Tuning a nanobody against a Mucilaginibacter protein

Our target was a nucleotidyltransferase domain-containing protein from Mucilaginibacter.

Target sequence: MDAIVADNLEEIKLLMQKHGVVKASLFGSAAKDTMTAESDVDFLVNFDSGLSIAEYGDNYFELIYALENLLQREVEIIAEKTLSNPYLIESINNSKVSLL

Starting nanobody, numbered sequentially: QVQLQESGGGLVQAGGSLRLSCAVSGSLFGPFSLDWYRQAPGKQRELVASLAGTRFIRYADSVKGRFTITRDNAKNTVYLQMNSLKPEDTAVYYCHAIDFIYGPRSDEGQYWGQGTQVTVSS

Predicted structure:
Amino acid sequence: MDAIVADNLEEIKLLMQKHGVVKASLFGSAAKDTMTAESDVDFLVNFDSGLSIAEYGDNYFELIYALENLLQREVEIIAEKTLSNPYLIESINNSKVSLL
Amino acid sequence: QVQLQESGGGLVQAGGSLRLSCAVSGSLFGPFSLDWYRQAPGKQRELVASLAGTRFIRYADSVKGRFTITRDNAKNTVYLQMNSLKPEDTAVYYCHAIDFIYGPRSDEGQYWGQGTQVTVSS
Repeated sequence: MDAIVADNLEEIKLLMQKHGVVKASLFGSAAKDTMTAESDVDFLVNFDSGLSIAEYGDNYFELIYALENLLQREVEIIAEKTLSNPYLIESINNSKVSLL
Repeated sequence: QVQLQESGGGLVQAGGSLRLSCAVSGSLFGPFSLDWYRQAPGKQRELVASLAGTRFIRYADSVKGRFTITRDNAKNTVYLQMNSLKPEDTAVYYCHAIDFIYGPRSDEGQYWGQGTQVTVSS
């Protein structure tokens, strides 16, 4: 786990919980400790199923923007319930690190 | 399958106004954004305005204060109000939707309309 995530872990968890995330994992270069200056931080998340469609959409974008502000780099968020690409699923499962 | 249909383009004098409409049919499954792009002859397609979710709005610097993006959820339609039009606003305007089911940087889940011509005469 890259230091940018490890050093901010408690703030990341609080932001995720504030925006309705009930499960989260880090994946990609940040999880493999292979980040460069240009690398994004990639999260796999599960949102609370009780969110309305509008709440889900706004929480998704607000969480991305809050994490980008916290980490000072681009952030990707993938909702696990929406994954259907088996190549992407395999790649994520090979690298993911549980956070929440 | 998502389909986007633009309307409202036309010829207008400089300083005038137009309102573009984009009707969205089909289903978006993730969080999504609805955007307006434009492309002038011989130029690259450029972002004009973006609405992510219900309230996260972004504009190109060249149109700030003149253009306004809005959405009517009941009609599943996004609008671009264009005021104080200039000849350099002349372009084909495209409606664009991104379904973020695949993440914010995926090429999958992107949909384009056919475009509507806006021509601003001096």

Every structure and binding effect here was computed, and none was measured.

When we put p.Gly53Leu and p.Ile101Leu into the binder, predicted affinity fell below that of the starting design, our first reference. In CDR2, Gly53 had grazed the target's Asp58 and Phe61, while Ile101 in CDR3 had leaned on the target's Thr82 and hydrogen-bonded to it through its backbone. The mutant could not be placed reliably. Leucine may have crowded position 53, but either replacement could have been responsible.

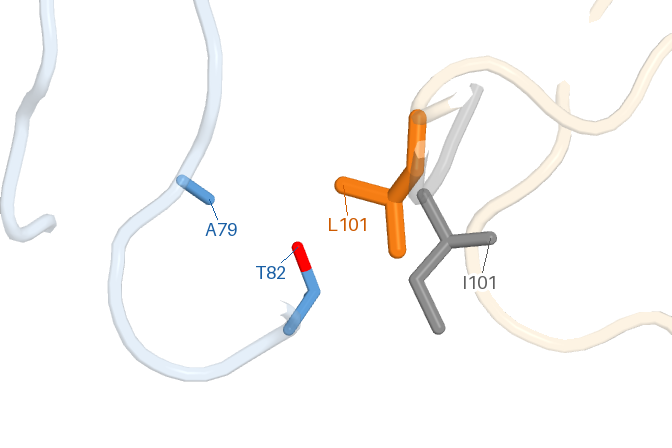
The p.Ile101Leu replacement overlaid on the earlier pose near target Ala79 and Thr82, with the old side chain gray, the new one orange and target residues blue. Only one of the repeated predictions is pictured each time, with dashes for its possible hydrogen bonds; only those that persist from model to model count as bonds in the text.

As a result of p.Ile101Gly and p.Tyr102Arg, both in CDR3, predicted affinity rose, and this mutant became the reference. Gly101 only brushed the target's Thr82, and neither residue at 102 made steady contact. Elsewhere, binder Phe29 reached target Ile53, Pro104 moved from target Glu76 to Ile78, and Arg105 lost its salt bridge to target Asp40. Glycine's flexibility may have let the loop settle differently.

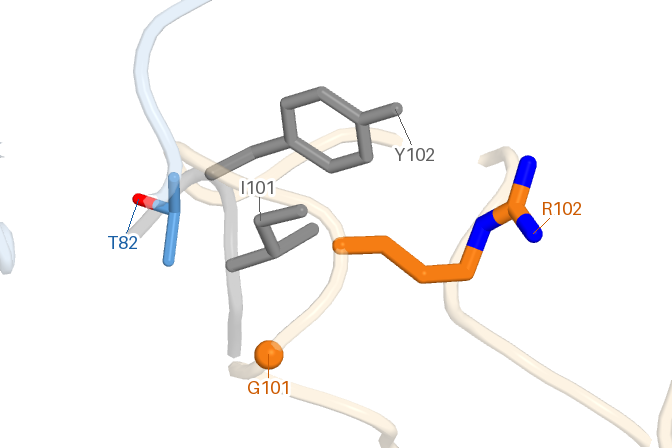
The p.Ile101Gly and p.Tyr102Arg replacements beside target Thr82.

With p.Gly30Ser and p.Phe100Met, the binder was likely far poorer than the reference. Gly30 in CDR1 had skimmed the target's Ile53 and Gly57, and Phe100 in CDR3 had rested against its Tyr60 and Phe61. No dependable pose emerged. Flexible methionine may have been a poor substitute for a flat ring among aromatics, though serine could also have disturbed CDR1.

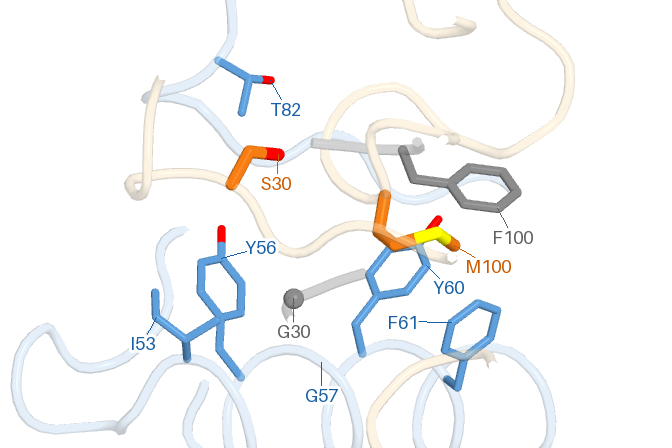
The p.Phe100Met and p.Gly30Ser replacements near target Ile53, Gly57, Tyr60 and Phe61.

When we introduced p.Phe32Ser and p.Arg55Gly, modelled affinity dropped sharply. Phe32 in CDR1 had only grazed the target's Phe61, but Arg55 in CDR2 had formed salt bridges with its Asp58 and Glu62. The mutant's position was uncertain. Removing the positive charge facing those acids was a plausible cause, though not an isolated one.

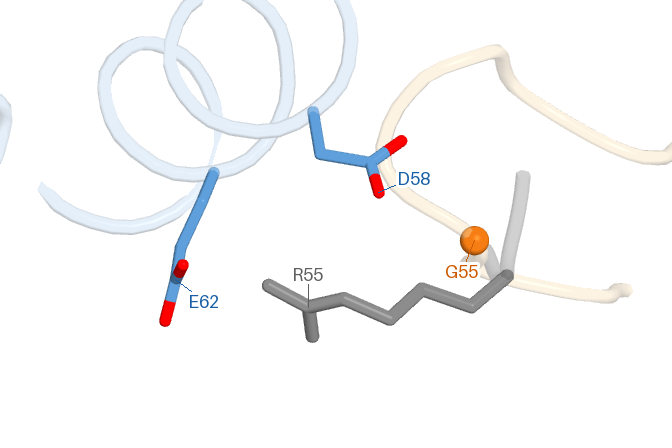
The p.Arg55Gly replacement overlaid on the earlier pose beside target Asp58 and Glu62.

As a result of p.Pro31Glu and p.Phe32Val in CDR1, much predicted affinity was lost. Pro31 had nestled against the target's Tyr56, Gly57, Tyr60 and Phe61, with Phe32 at the edge of Phe61. The mutant found no convincing pose. A charged glutamate probably suited that largely aromatic surface less well than proline's compact, nonpolar ring.

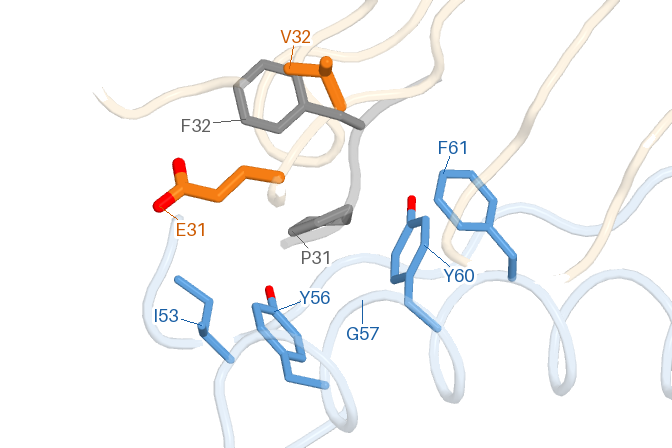
The p.Pro31Glu and p.Phe32Val replacements overlaid on the earlier pose near target Tyr56, Gly57, Tyr60 and Phe61.

The pair p.Phe32Ile and p.Gly53Trp likely made a much poorer binder than the reference. Both original residues had lightly touched the target's Phe61, and Gly53 its Asp58 too. The new complex could not be modelled with confidence. Light contact need not mean spare room, and tryptophan may simply not have fitted against the target's helix.

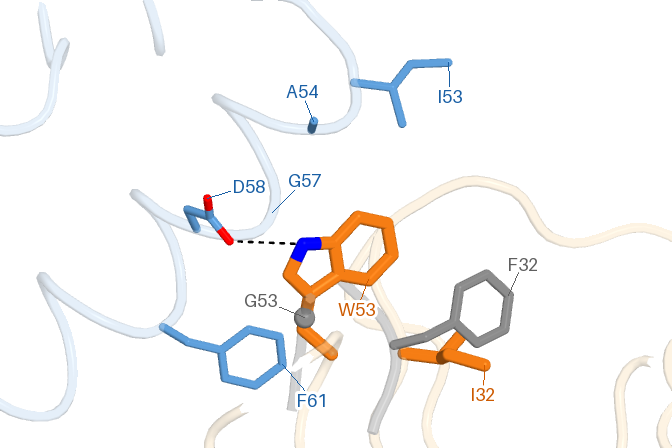
The p.Gly53Trp and p.Phe32Ile replacements near target Gly57, Asp58 and Phe61.

When we put p.Gly53Asn and p.Phe56Met into CDR2, predicted affinity fell steeply. Phe56 had lain along the target's Asp58, Phe61, Glu62 and Tyr65, beside the spot Gly53 skimmed. Again no trustworthy pose appeared. Methionine may have covered that stretch less well than a ring, or position 53 may have had no room for a side chain.

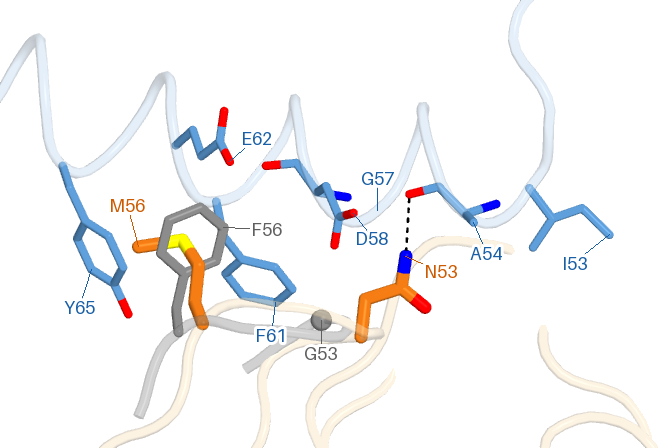
The p.Phe56Met and p.Gly53Asn replacements near target Asp58, Phe61, Glu62 and Tyr65.

Following p.Phe29Met and p.Ala52Gly, computed affinity declined. Phe29 in CDR1 had contacted the target's Ile53 and Ala54, and Ala52 in CDR2 had set its methyl group against the target's Phe61. The mutant's placement was unreliable, but both replacements trimmed nonpolar surface, which could explain the loss.

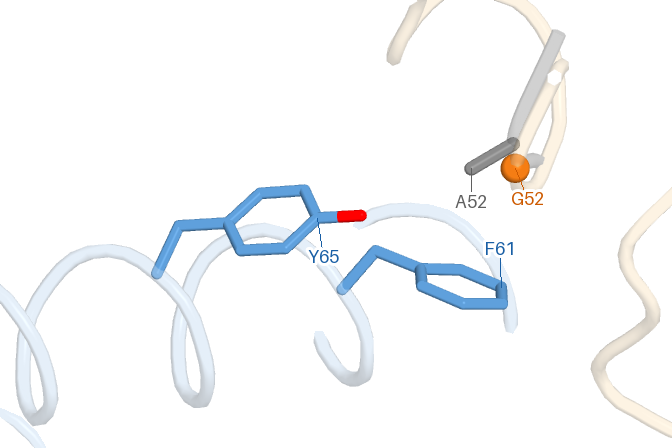
The p.Ala52Gly replacement near target Phe61 and Tyr65.

With p.Phe29Glu and p.Phe32Pro in CDR1, we likely had a far weaker binder than the reference. The rings that had met the target's Ile53, Ala54 and Phe61 were gone, and no clear pose remained. Glutamate may have disliked its nonpolar neighbours, and proline may have bent the loop.

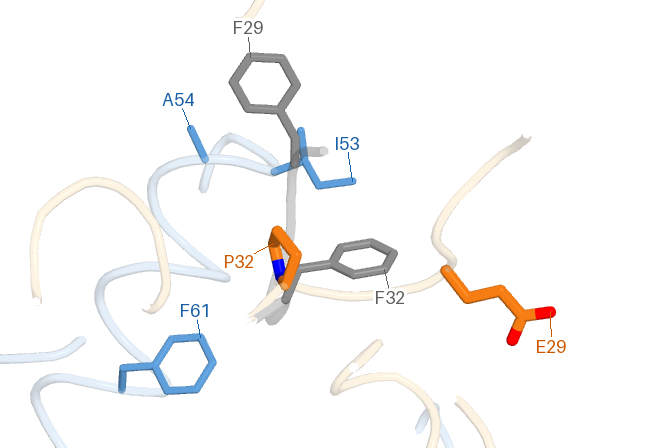
The p.Phe29Glu and p.Phe32Pro replacements overlaid on the earlier pose near target Ile53, Ala54 and Phe61.

When we put p.Asp99Gln and p.Gly103Ile into CDR3, predicted affinity rose, and we adopted this mutant as the reference. Position 99 made no steady contact before or after. Where Gly103 had merely brushed the target's Thr82, Ile103 settled against its Ile78, Leu83 and Leu88. Binder Gly101 gained backbone hydrogen bonds to target Tyr60 and the backbone of Ala79, although Phe29 let go of target Ile53. Covering that hydrophobic patch probably anchored the loop, but glutamine may have contributed.

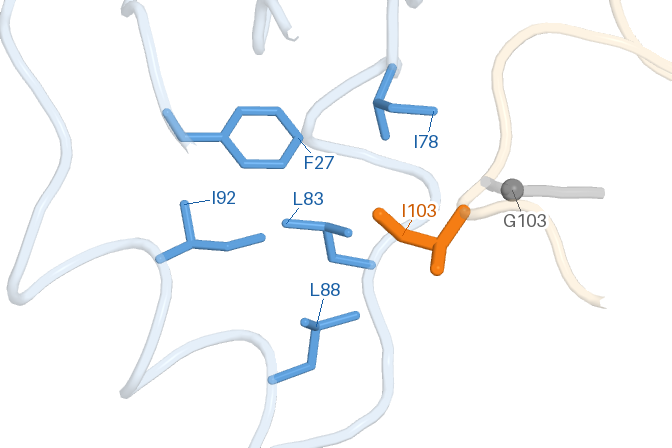
The p.Gly103Ile replacement near target Ile78, Leu83 and Leu88, with the old binder overlaid on the new pose.

As a result of p.Pro31Gln and p.Ile103Leu, modelled affinity fell a long way. In CDR1, Gln31 kept only the target's Tyr56, giving up Gly57, Tyr60 and Phe61. In CDR3, Leu103 held the target's Ile78 and Leu88 but missed Leu83. Binder Phe100 picked up target Tyr56 and Gly57, apparently without compensating. Shape seemed to matter, though we could not divide the loss between the sites.

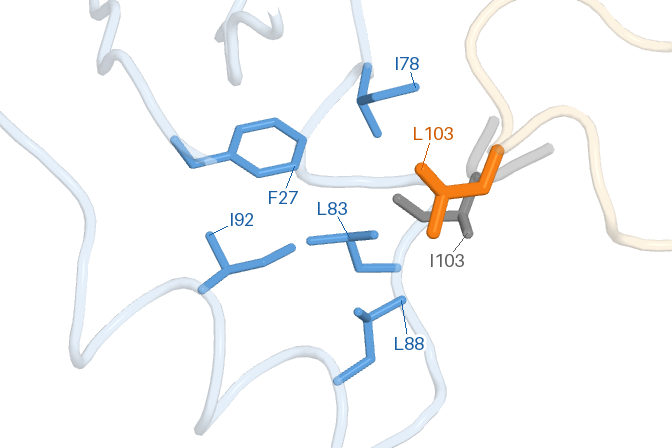
The p.Ile103Leu replacement near target Ile78, Leu83 and Leu88.

With p.Ile98Lys and p.Asp107Gly in CDR3, the binder was likely better than the reference, and it took over that role. Neither position touched the target steadily before or after, so contacts did not explain the gain. Both replacements made the binder more positive, which might have suited this acidic target.

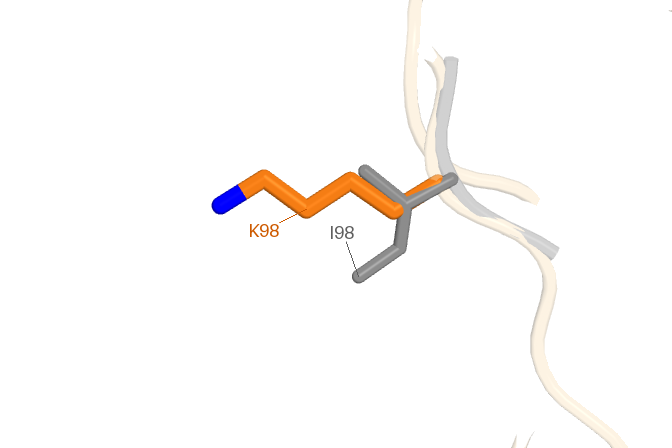
The p.Ile98Lys replacement, with no target residue close enough to draw.

When we introduced p.Ala52Ile and p.Thr54Arg into CDR2, predicted affinity plunged. Ala52 had sat against the target's Phe61, and Thr54 had hydrogen-bonded to its Asp58 through both backbone and side chain. The mutant could not be positioned with any certainty. Arginine near an aspartate sounds attractive, but the larger side chains may have disrupted a close fit.

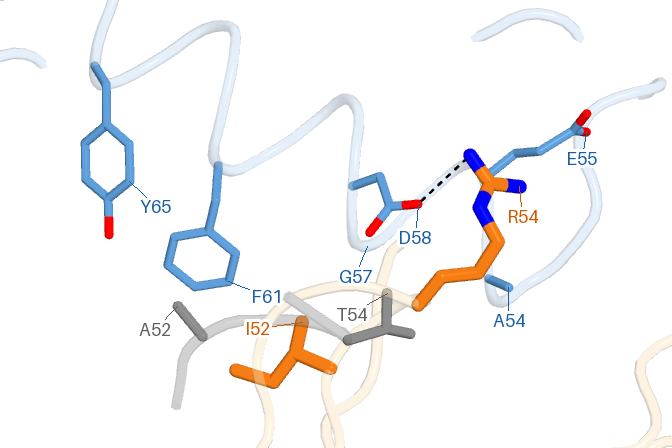
The p.Thr54Arg and p.Ala52Ile replacements near target Asp58, Phe61 and Tyr65.

As a result of p.Ala52Gly and p.Phe56Arg in CDR2, a great deal of predicted affinity was lost. Gly52 only skimmed the target's Asp58 and Phe61, where alanine had pressed against Phe61. Arg56 retained the target's Tyr65 but lost Asp58, Phe61 and Glu62. This stretch seemed to favor nonpolar coverage over another positive charge.

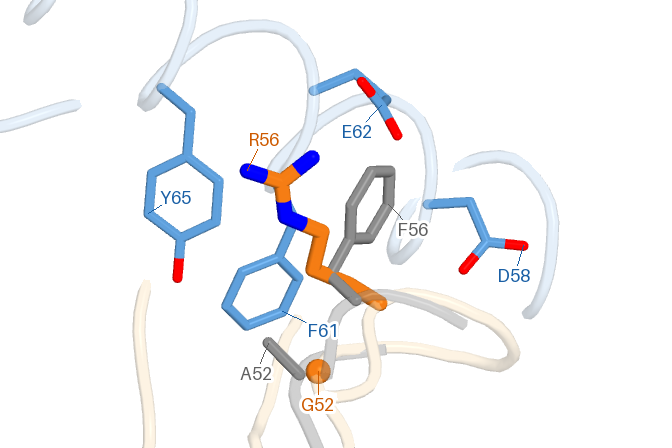
The p.Phe56Arg and p.Ala52Gly replacements near target Asp58, Phe61, Glu62 and Tyr65.

Restoring two starting residues in CDR3, with p.Arg102Tyr and p.Ile103Gly, likely gave a poorer binder than the reference. Arg102 had by then come to rest on the target's Thr82, and tyrosine did the same. Gly103, however, only grazed the target's Ile78, Thr82 and Leu83, while binder Pro104 reached target Leu88. Losing isoleucine's hydrophobic contact seemed the likelier cause.

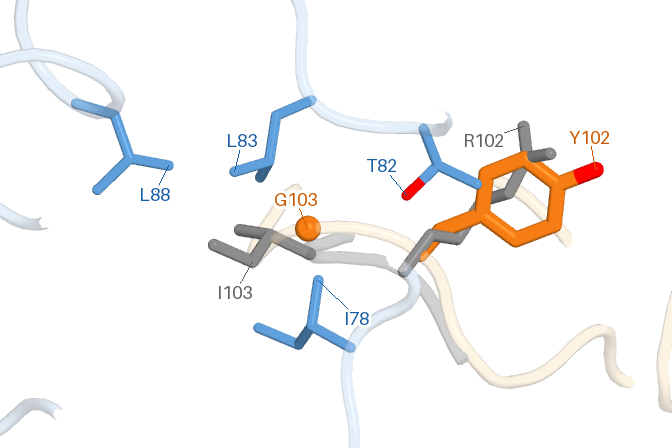
The p.Ile103Gly and p.Arg102Tyr replacements near target Ile78, Thr82, Leu83 and Leu88.

When we put p.Gly101Phe and p.Arg102Gly into CDR3, predicted affinity fell sharply. Phe101 leaned on the target's Thr82 but lost glycine's backbone hydrogen bonds to target Tyr60 and Ala79. Gly102 traded arginine's contact with Thr82 for a backbone hydrogen bond to it. The bulky ring probably kept the loop from lying close to the target's strand.

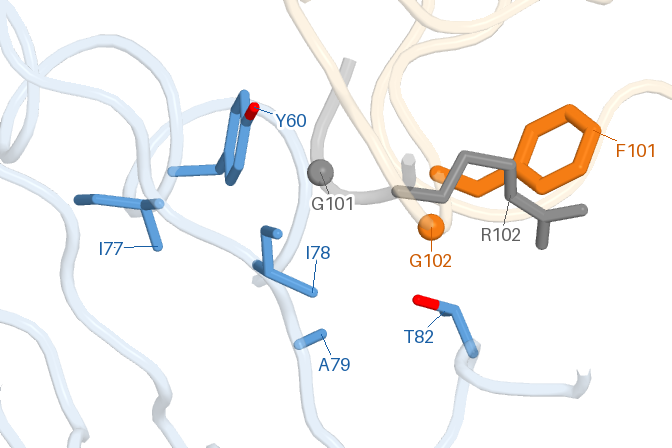
The p.Gly101Phe and p.Arg102Gly replacements near target Tyr60, Ala79 and Thr82.

The best design overall therefore carried p.Ile98Lys, p.Asp99Gln, p.Ile101Gly, p.Tyr102Arg, p.Gly103Ile and p.Asp107Gly, all in CDR3. It had a confidently modelled interface and was predicted to bind far better than the starting nanobody.

Final sequence: QVQLQESGGGLVQAGGSLRLSCAVSGSLFGPFSLDWYRQAPGKQRELVASLAGTRFIRYADSVKGRFTITRDNAKNTVYLQMNSLKPEDTAVYYCHAKQFGRIPRSGEGQYWGQGTQVTVSS

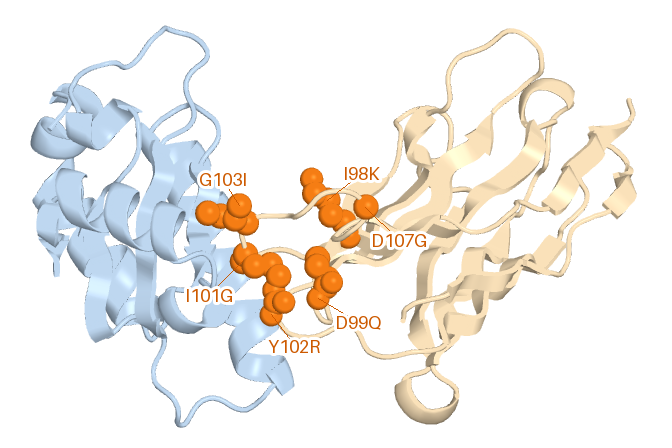
The whole final complex, with the target pale blue, the binder pale orange and side chains that differ from the start as orange spheres.

So what did this target want? On its helix, the predictions favored nonpolar partners around Tyr60 and Phe61: the binder's compact Pro31 and Ala52 and aromatic Phe56 and Phe100. For the target's acidic Asp58 and Glu62, they favored a small hydrogen-bonding residue, Thr54, and a positive one, Arg55. In CDR3, they favored glycine at 101, whose backbone could reach target Tyr60 and Ala79, Arg102 against target Thr82, and a branched hydrophobic Ile103 against target Ile78, Leu83 and Leu88.

The predictions disfavored bulk at binder positions 52, 53 and 101, polar residues at 31, and giving up Arg55 or the rings at 29, 32, 56 and 100. Because every mutant carried paired replacements, each of these preferences remained an inference.